# Fitting a minibinder to a helix-turn-helix protein

A surface that mixes arginines with exposed aromatic rings poses a double problem. A binder must cover the nonpolar groups while finding partners for the charges and backbone groups it takes out of water. The target here, a helix-turn-helix domain-containing protein from Alcaligenaceae, presents such a surface to a helical minibinder of 78 residues.

Target sequence: MDTKPCHEPLLRACHLVGGQAALARLLGVAPSTVNQWVTLVRPIPFERCLGIEAAVAAQVVCEELLPSFNWAALRKRGRARKRRGVAVSELAALDPAHA

Starting binder: SPERARLEEEIIRKQAKLYELMEKYGGAKGKPGPDEESVMEIVEEVMEMKIPDSEDYEIIQQLVNELLNLLEELEELQ

The two are predicted to dock like this:
Amino acid sequence: MDTKPCHEPLLRACHLVGGQAALARLLGVAPSTVNQWVTLVRPIPFERCLGIEAAVAAQVVCEELLPSFNWAALRKRGRARKRRGVAVSELAALDPAHA
Amino acid sequence: SPERARLEEEIIRKQAKLYELMEKYGGAKGKPGPDEESVMEIVEEVMEMKIPDSEDYEIIQQLVNELLNLLEELEELQ
């Protein structure tokens, strides 16, 4: 029986970009930070999930990376604020179809 | 309605707690309000602050998530 749990969707994202160190460089974080996410020491911060999804062209999505978070609500309200002309670059990244 | 008032009070309470935690990391204390614009302003600030991954951040993230859920509940009452 496999007794070493890990973050399988994040591992898939790492493999797509060339490894944990490669993902760390893309995100601007230390490789140890990515390893802490992979080994389930810390959950992935919700805003980092957006960057990971973008880095892998949505082959791994936020809903896989942090399933407990209400992504539908965040995406819906970010799109609504974008349409009203609120200039918030972080919210624009919330809607992959927007890009 | 009593249901709407309860949800709005809960939103304000969670915003106050969230601002308290954010202040430890240099966040500006904004004015709590139960409206979508006030809630999303806090969410945007959390995203911009790049708060260090910590036990405080886990609480902050949970509060953000709870605020989003409460906005949905308010919308369903309308």

All structures and binding effects below are a model's plausible estimates, not measurements. Each mutant is built on the running best and compared with it, and substitutions always refer to the binder.

## N65Q and L68Y

With N65Q and L68Y, both in helix 3, predicted binding is much weaker. Asn65 hydrogen-bonds to the backbone of target Ser68 and Asn70, whereas the longer Gln65 keeps only the Ser68 bond. Tyr68 retains leucine's contacts with target Phe69, Ala73 and Leu74 and adds Arg77. Either the lost bond or the added bulk could be responsible.

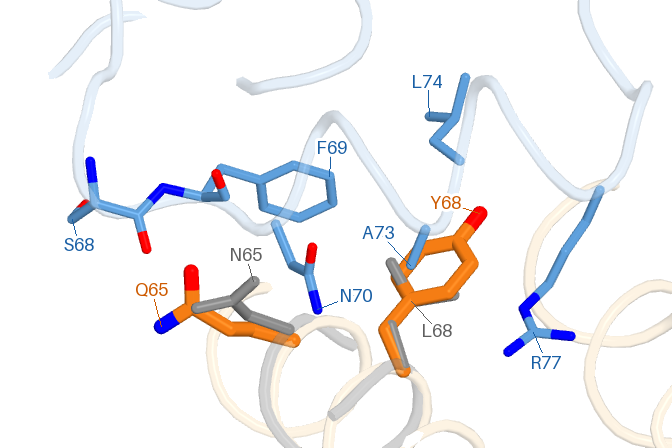
N65Q and L68Y near target Ser68, Phe69, Asn70 and Leu74, with old side chains gray, new ones orange and target residues blue. Only one of the repeated predictions is pictured each time, with dashes for its possible hydrogen bonds; a bond that most other predictions lack is treated as absent in the text.

## E37D and P52A

The mutant carrying E37D and P52A outperforms the starting design in silico. In helix 2, Glu37 pairs with target Arg84, while Asp37 bridges both Arg81 and Arg84. In the following loop, Ala52 meets target Pro45, where proline had no stable contact. Nearby, binder Tyr57 gains a hydrogen bond to the target's Pro43 backbone. Their shares cannot be separated, and both substitutions enter the running best.

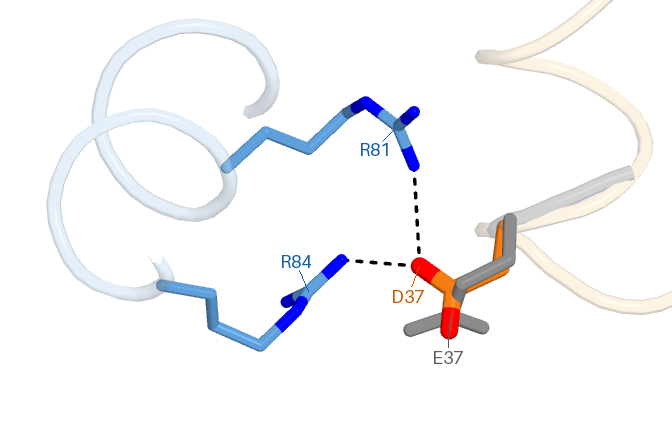
E37D beside target Arg81 and Arg84.

## V64H

V64H, in helix 3, is strongly disfavored by the calculation. Histidine touches the same target rings as valine, Phe46 and Phe69, so the contacts alone do not explain the drop. A larger, polar imidazole probably suits this greasy spot poorly.

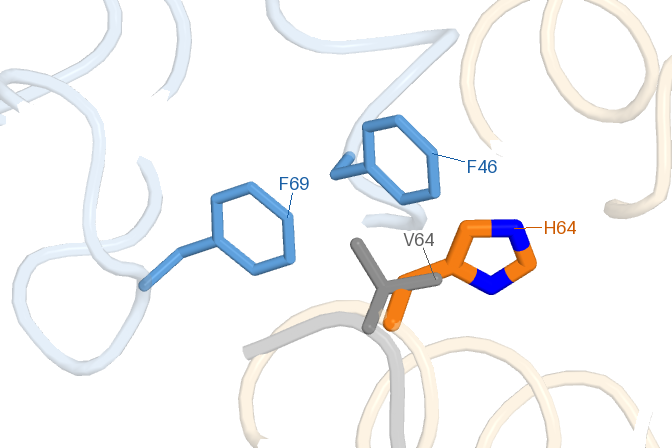
V64H beside target Phe46 and Phe69.

## E55D and V64A

Combining E55D with V64A scores far below the running best. Loop residue 55 loses only a faint contact with target Arg42. Ala64, however, leaves target Phe46 and merely grazes Phe69. Underfilling this space is the likelier cause, though the pairing prevents certainty.

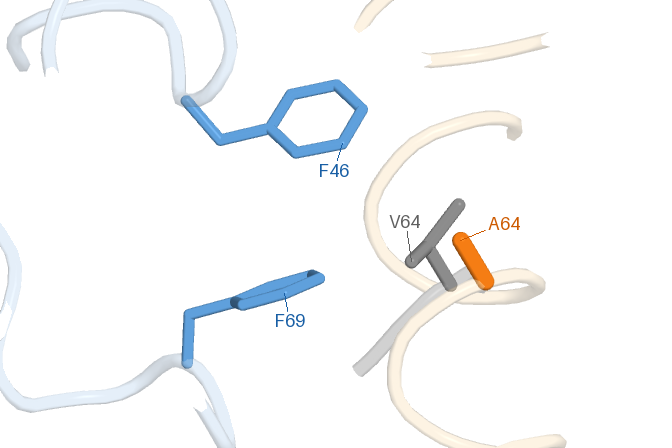
V64A beside target Phe46 and Phe69.

## Q61V and V64M

Q61V with V64M, both in helix 3, makes predicted binding much weaker. Val61 cannot form glutamine's hydrogen bond to the backbone of target Phe46, and it also loses Pro45. Met64 still touches both phenylalanines, but its length may be awkward there. Either change could carry the penalty.

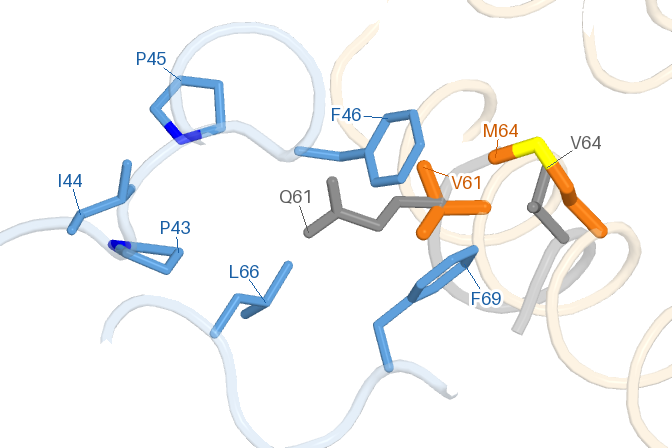
Q61V and V64M near target Pro45, Phe46 and Phe69.

## L68A

L68A leaves predicted binding about unchanged, and leucine stays. Alanine keeps target Leu74 but gives up Phe69 and Ala73, while binder Met40 picks up Leu74. Such rearrangement may compensate; evidently, a residue with extensive contacts can still be replaceable.

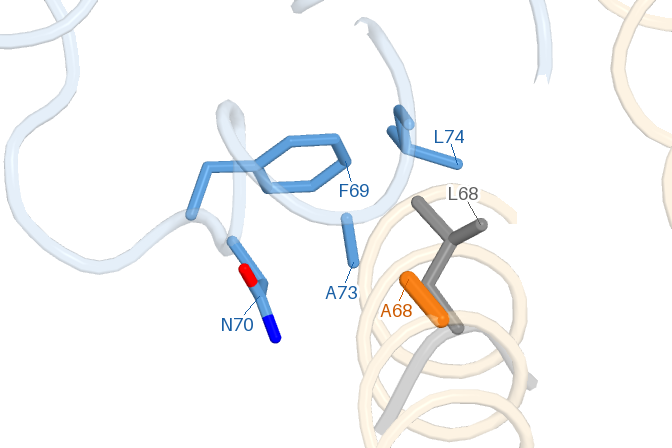
L68A near target Phe69, Ala73 and Leu74.

## Y57L and E72R

Together, Y57L and E72R in helix 3 underperform badly in silico. Tyr57 lies against target Arg42, Pro43 and Pro45 and hydrogen-bonds to the Pro43 backbone. Leucine touches Pro45 and Phe46 but cannot make that bond. Arg72 loses glutamate's hydrogen bond to target Asn70 and brings positive charge near Arg77. Both changes are plausible liabilities.

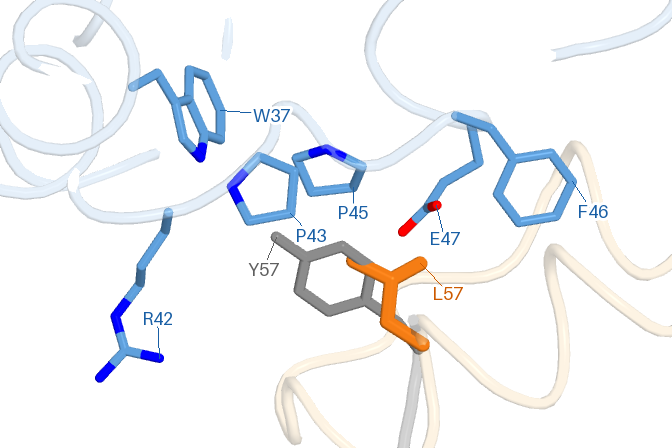
Y57L near target Arg42, Pro43, Pro45 and Phe46.

## K50G

The calculation is essentially indifferent to K50G, which is not retained. In the running best, this loop lysine only brushes target Glu47, and glycine makes no lasting contact, so there is apparently little to lose.

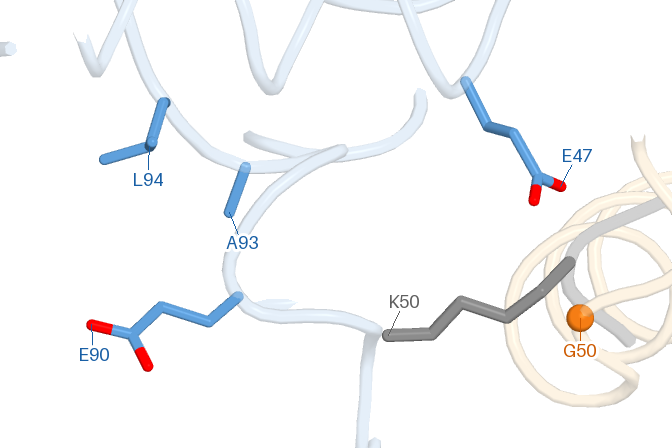
K50G near target Glu47 and Glu90.

## E36M and E58L

E36M plus E58L scores level with the running best, and neither is kept. In helix 2, Met36 gives up a salt bridge to target Arg77 but still lies against it and reaches Ala80. In helix 3, Leu58 touches target Pro43 as glutamate did. Nonpolar contact may offset the missing charges.

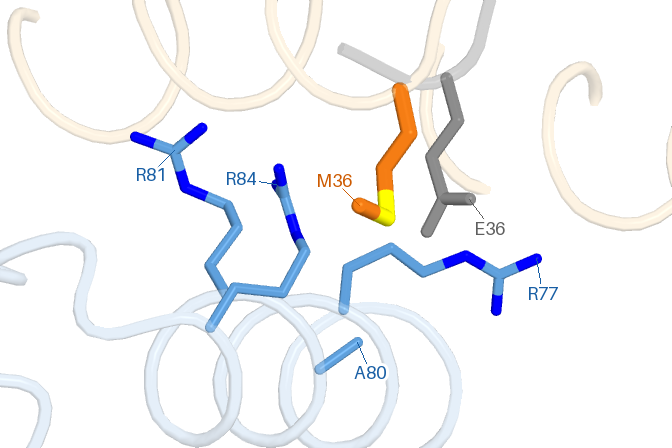
E36M near target Arg77 and Ala80.

## M40Q and E41D

Predicted binding is weaker with M40Q and E41D in helix 2. Gln40 touches target Arg77 and Arg81, as methionine does, but an amide may cover their aliphatic stems less well. Asp41 turns a slight contact with Arg81 into a salt bridge, yet binder Asp37 loses its own bridge to that arginine. The new ion pair may simply displace an existing one.

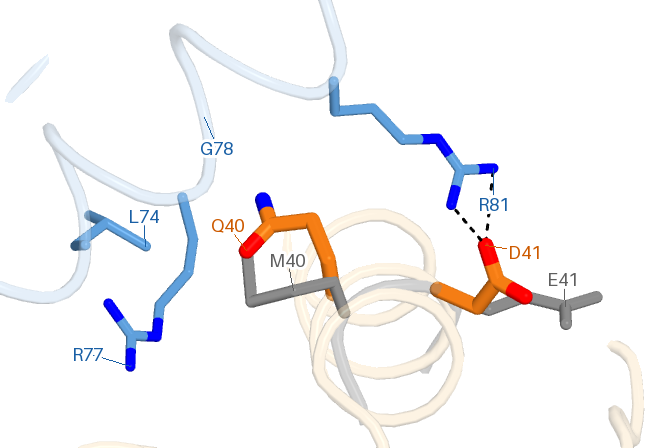
M40Q and E41D near target Arg77 and Arg81.

## M47L and K50R

M47L with K50R makes no appreciable difference in silico, and the running best stands. Leu47, in helix 2, keeps target Phe46 and Glu47 and adds Leu91. Arg50 forms a salt bridge with target Glu90 but approaches Arg48, so attraction and repulsion may cancel.

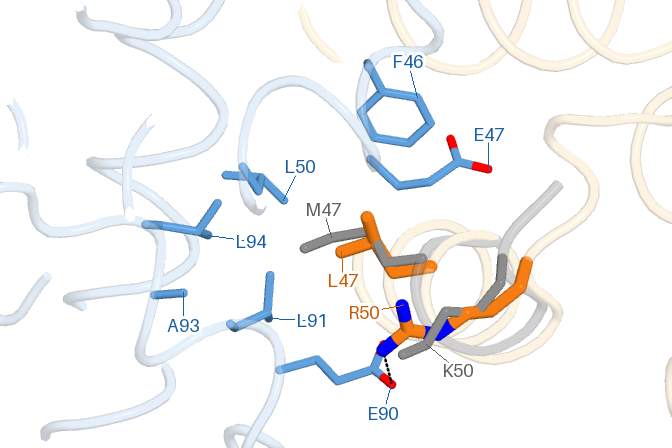
M47L and K50R near target Phe46, Glu47, Glu90 and Leu91.

## Q61D

Q61D is favored by the calculation and joins the running best. Aspartate keeps the hydrogen bond to the backbone of target Phe46, although it loses Pro45 and Phe69 and sits near the like-charged Glu47. Phe46 begins a helix, where exposed backbone NH groups welcome a carboxylate. A better hydrogen bond there plausibly outweighs those costs.

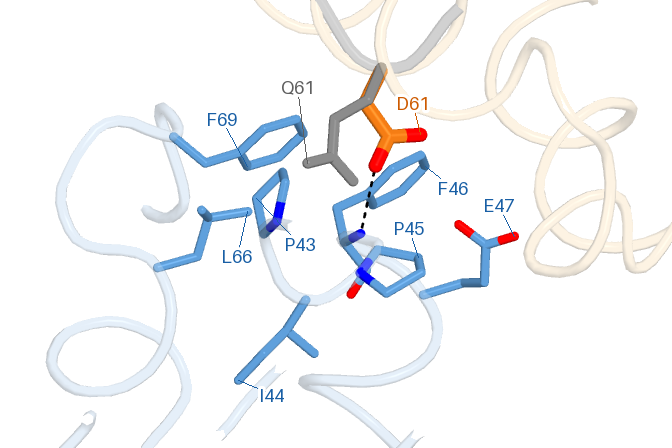
Q61D near target Pro45, Phe46, Glu47 and Phe69.

## D53E

D53E scores about the same as the running best and is left behind. This loop residue trades a salt bridge with target Arg48 for contact with Val29 and a hydrogen bond to the Ala30 backbone, apparently an even exchange.

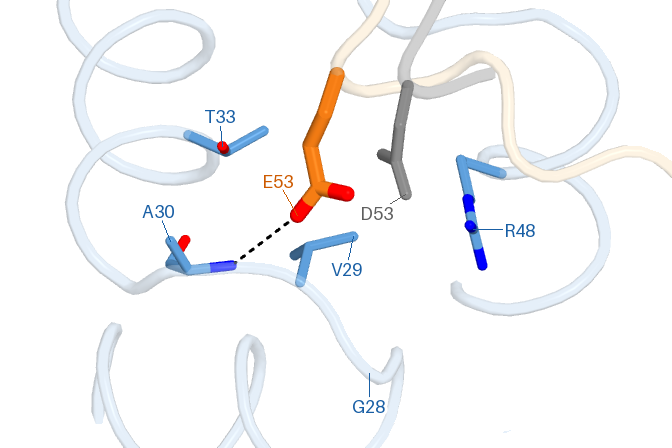
D53E near target Val29, Ala30 and Arg48.

## R4I and E72V

With R4I and E72V, predicted binding is stronger, and both are carried forward. Position 4, in helix 1, has no stable target contact before or after. Val72 loses the hydrogen bond to target Asn70 and only skims Asn70, Ala73 and Arg77. These contacts do not explain the gain, and neither substitution can be credited alone.

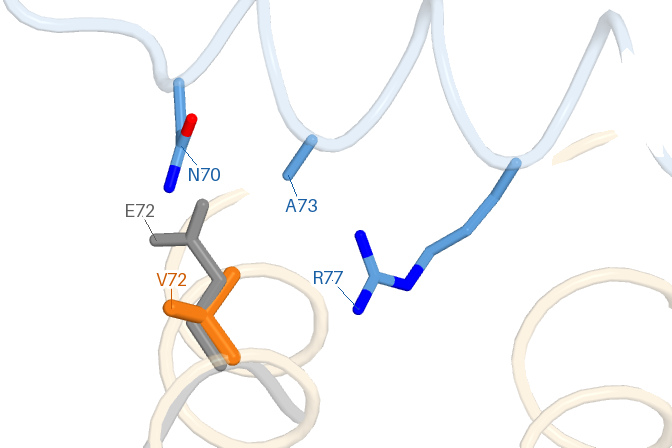
E72V near target Asn70, Ala73 and Arg77.

## N65L and E75Q

N65L and E75Q, both in helix 3, put the mutant far below the running best in silico. Leu65 touches target Phe69 and Asn70 but cannot form asparagine's backbone hydrogen bonds. Gln75 replaces salt bridges to target Lys76 and Arg77 with a hydrogen bond to Arg77. Both sites lose polar interactions, and either may matter.

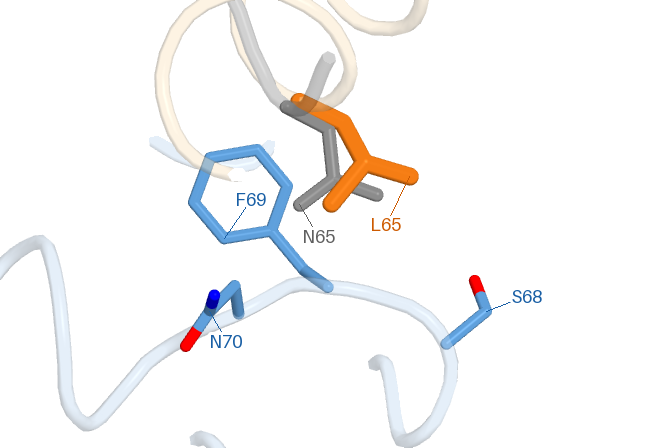
N65L near target Ser68, Phe69 and Asn70.

## M47L and L71I

Pairing M47L with L71I leaves predicted binding roughly where it was, so neither is adopted. Leu47 keeps target Phe46 and adds Glu47, Ser89 and Ala92. In helix 3, Ile71 rests against target Arg77 just as leucine does. Both positions seem to tolerate conservative hydrophobic swaps.

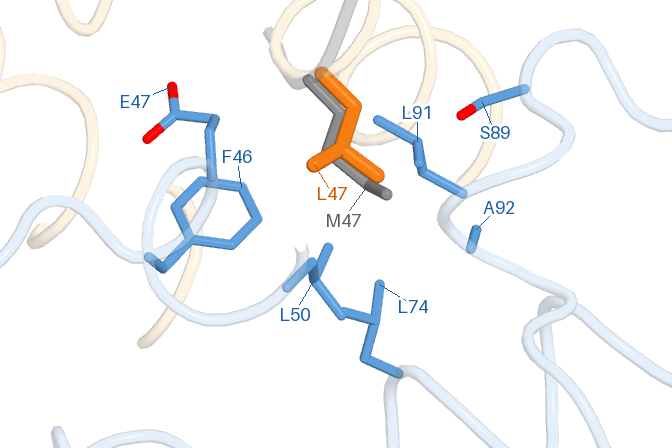
M47L near target Phe46, Glu47, Ser89 and Ala92.

## Y57E and N65D

The calculation strongly disfavors Y57E with N65D. The mutant cannot be placed reliably on the target, so its contacts are unknown. Glu57 removes the ring that covered target Pro43 and Pro45, and Asp65 lacks the amide NH₂ that could donate to backbone carbonyls. Either might undermine the interface.

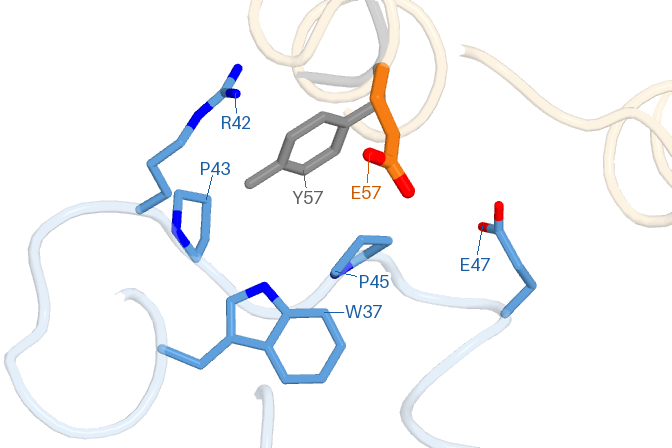
Y57E, with the variant laid onto the earlier design's pose, near target Arg42, Pro43 and Pro45.

## V72K

V72K underperforms the running best in silico. Lysine remains in light contact with target Asn70 and Arg77 and loses Ala73. Repulsion from Arg77 is a reasonable explanation, consistent with the earlier mutant containing Arg72.

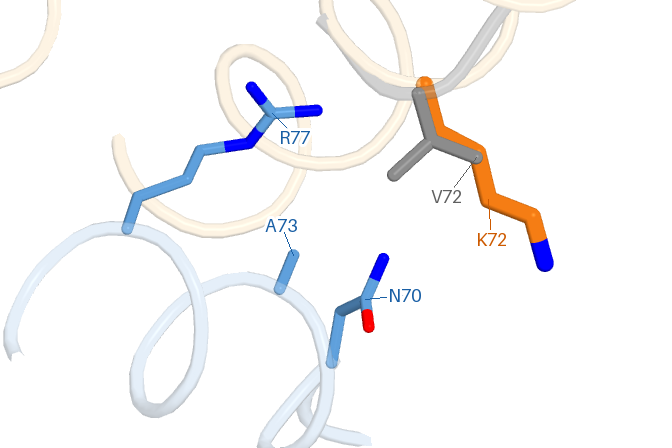
V72K near target Asn70, Ala73 and Arg77.

## The resulting design

The overall best carries R4I, E37D, P52A, Q61D and E72V. Its predicted binding is much stronger than the starting design's, and its interface is modelled with confidence.

Final binder: SPEIARLEEEIIRKQAKLYELMEKYGGAKGKPGPDEDSVMEIVEEVMEMKIADSEDYEIIDQLVNELLNLLVELEELQ

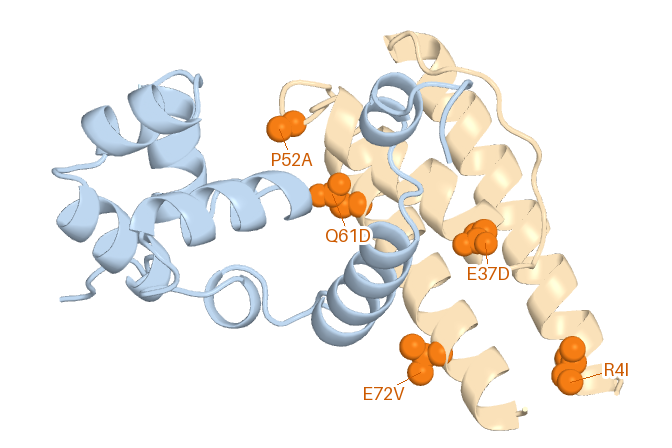
The whole final complex, with the target pale blue, the binder pale orange and side chains that differ from the start as orange spheres.

## What this target wants

The predictions favor a compact hydrophobic side chain, valine, at binder position 64 against target Phe46 and Phe69. Around it, they favor residues that hydrogen-bond to the target's backbone: Tyr57 to Pro43, Asp61 to Phe46, and Asn65 to Ser68 and Asn70. The evidence for Tyr57 and Asn65 comes only from paired substitutions.

Along the target's basic helix, the favored design sets Asp37, Glu44 and Glu75 against the positive charges and Met40 against the arginine stems. Alanine at 52 and valine at 72 also belong to favored mutants. Positions 36, 47, 50, 53, 58 and 71 tolerate the changes tried, and 68 accepts alanine.

The calculations argue against polar bulk at 64, probably against shrinking or lengthening that side chain, against positive charge at 72, and against sacrificing the backbone hydrogen bonds at 57, 61 and 65.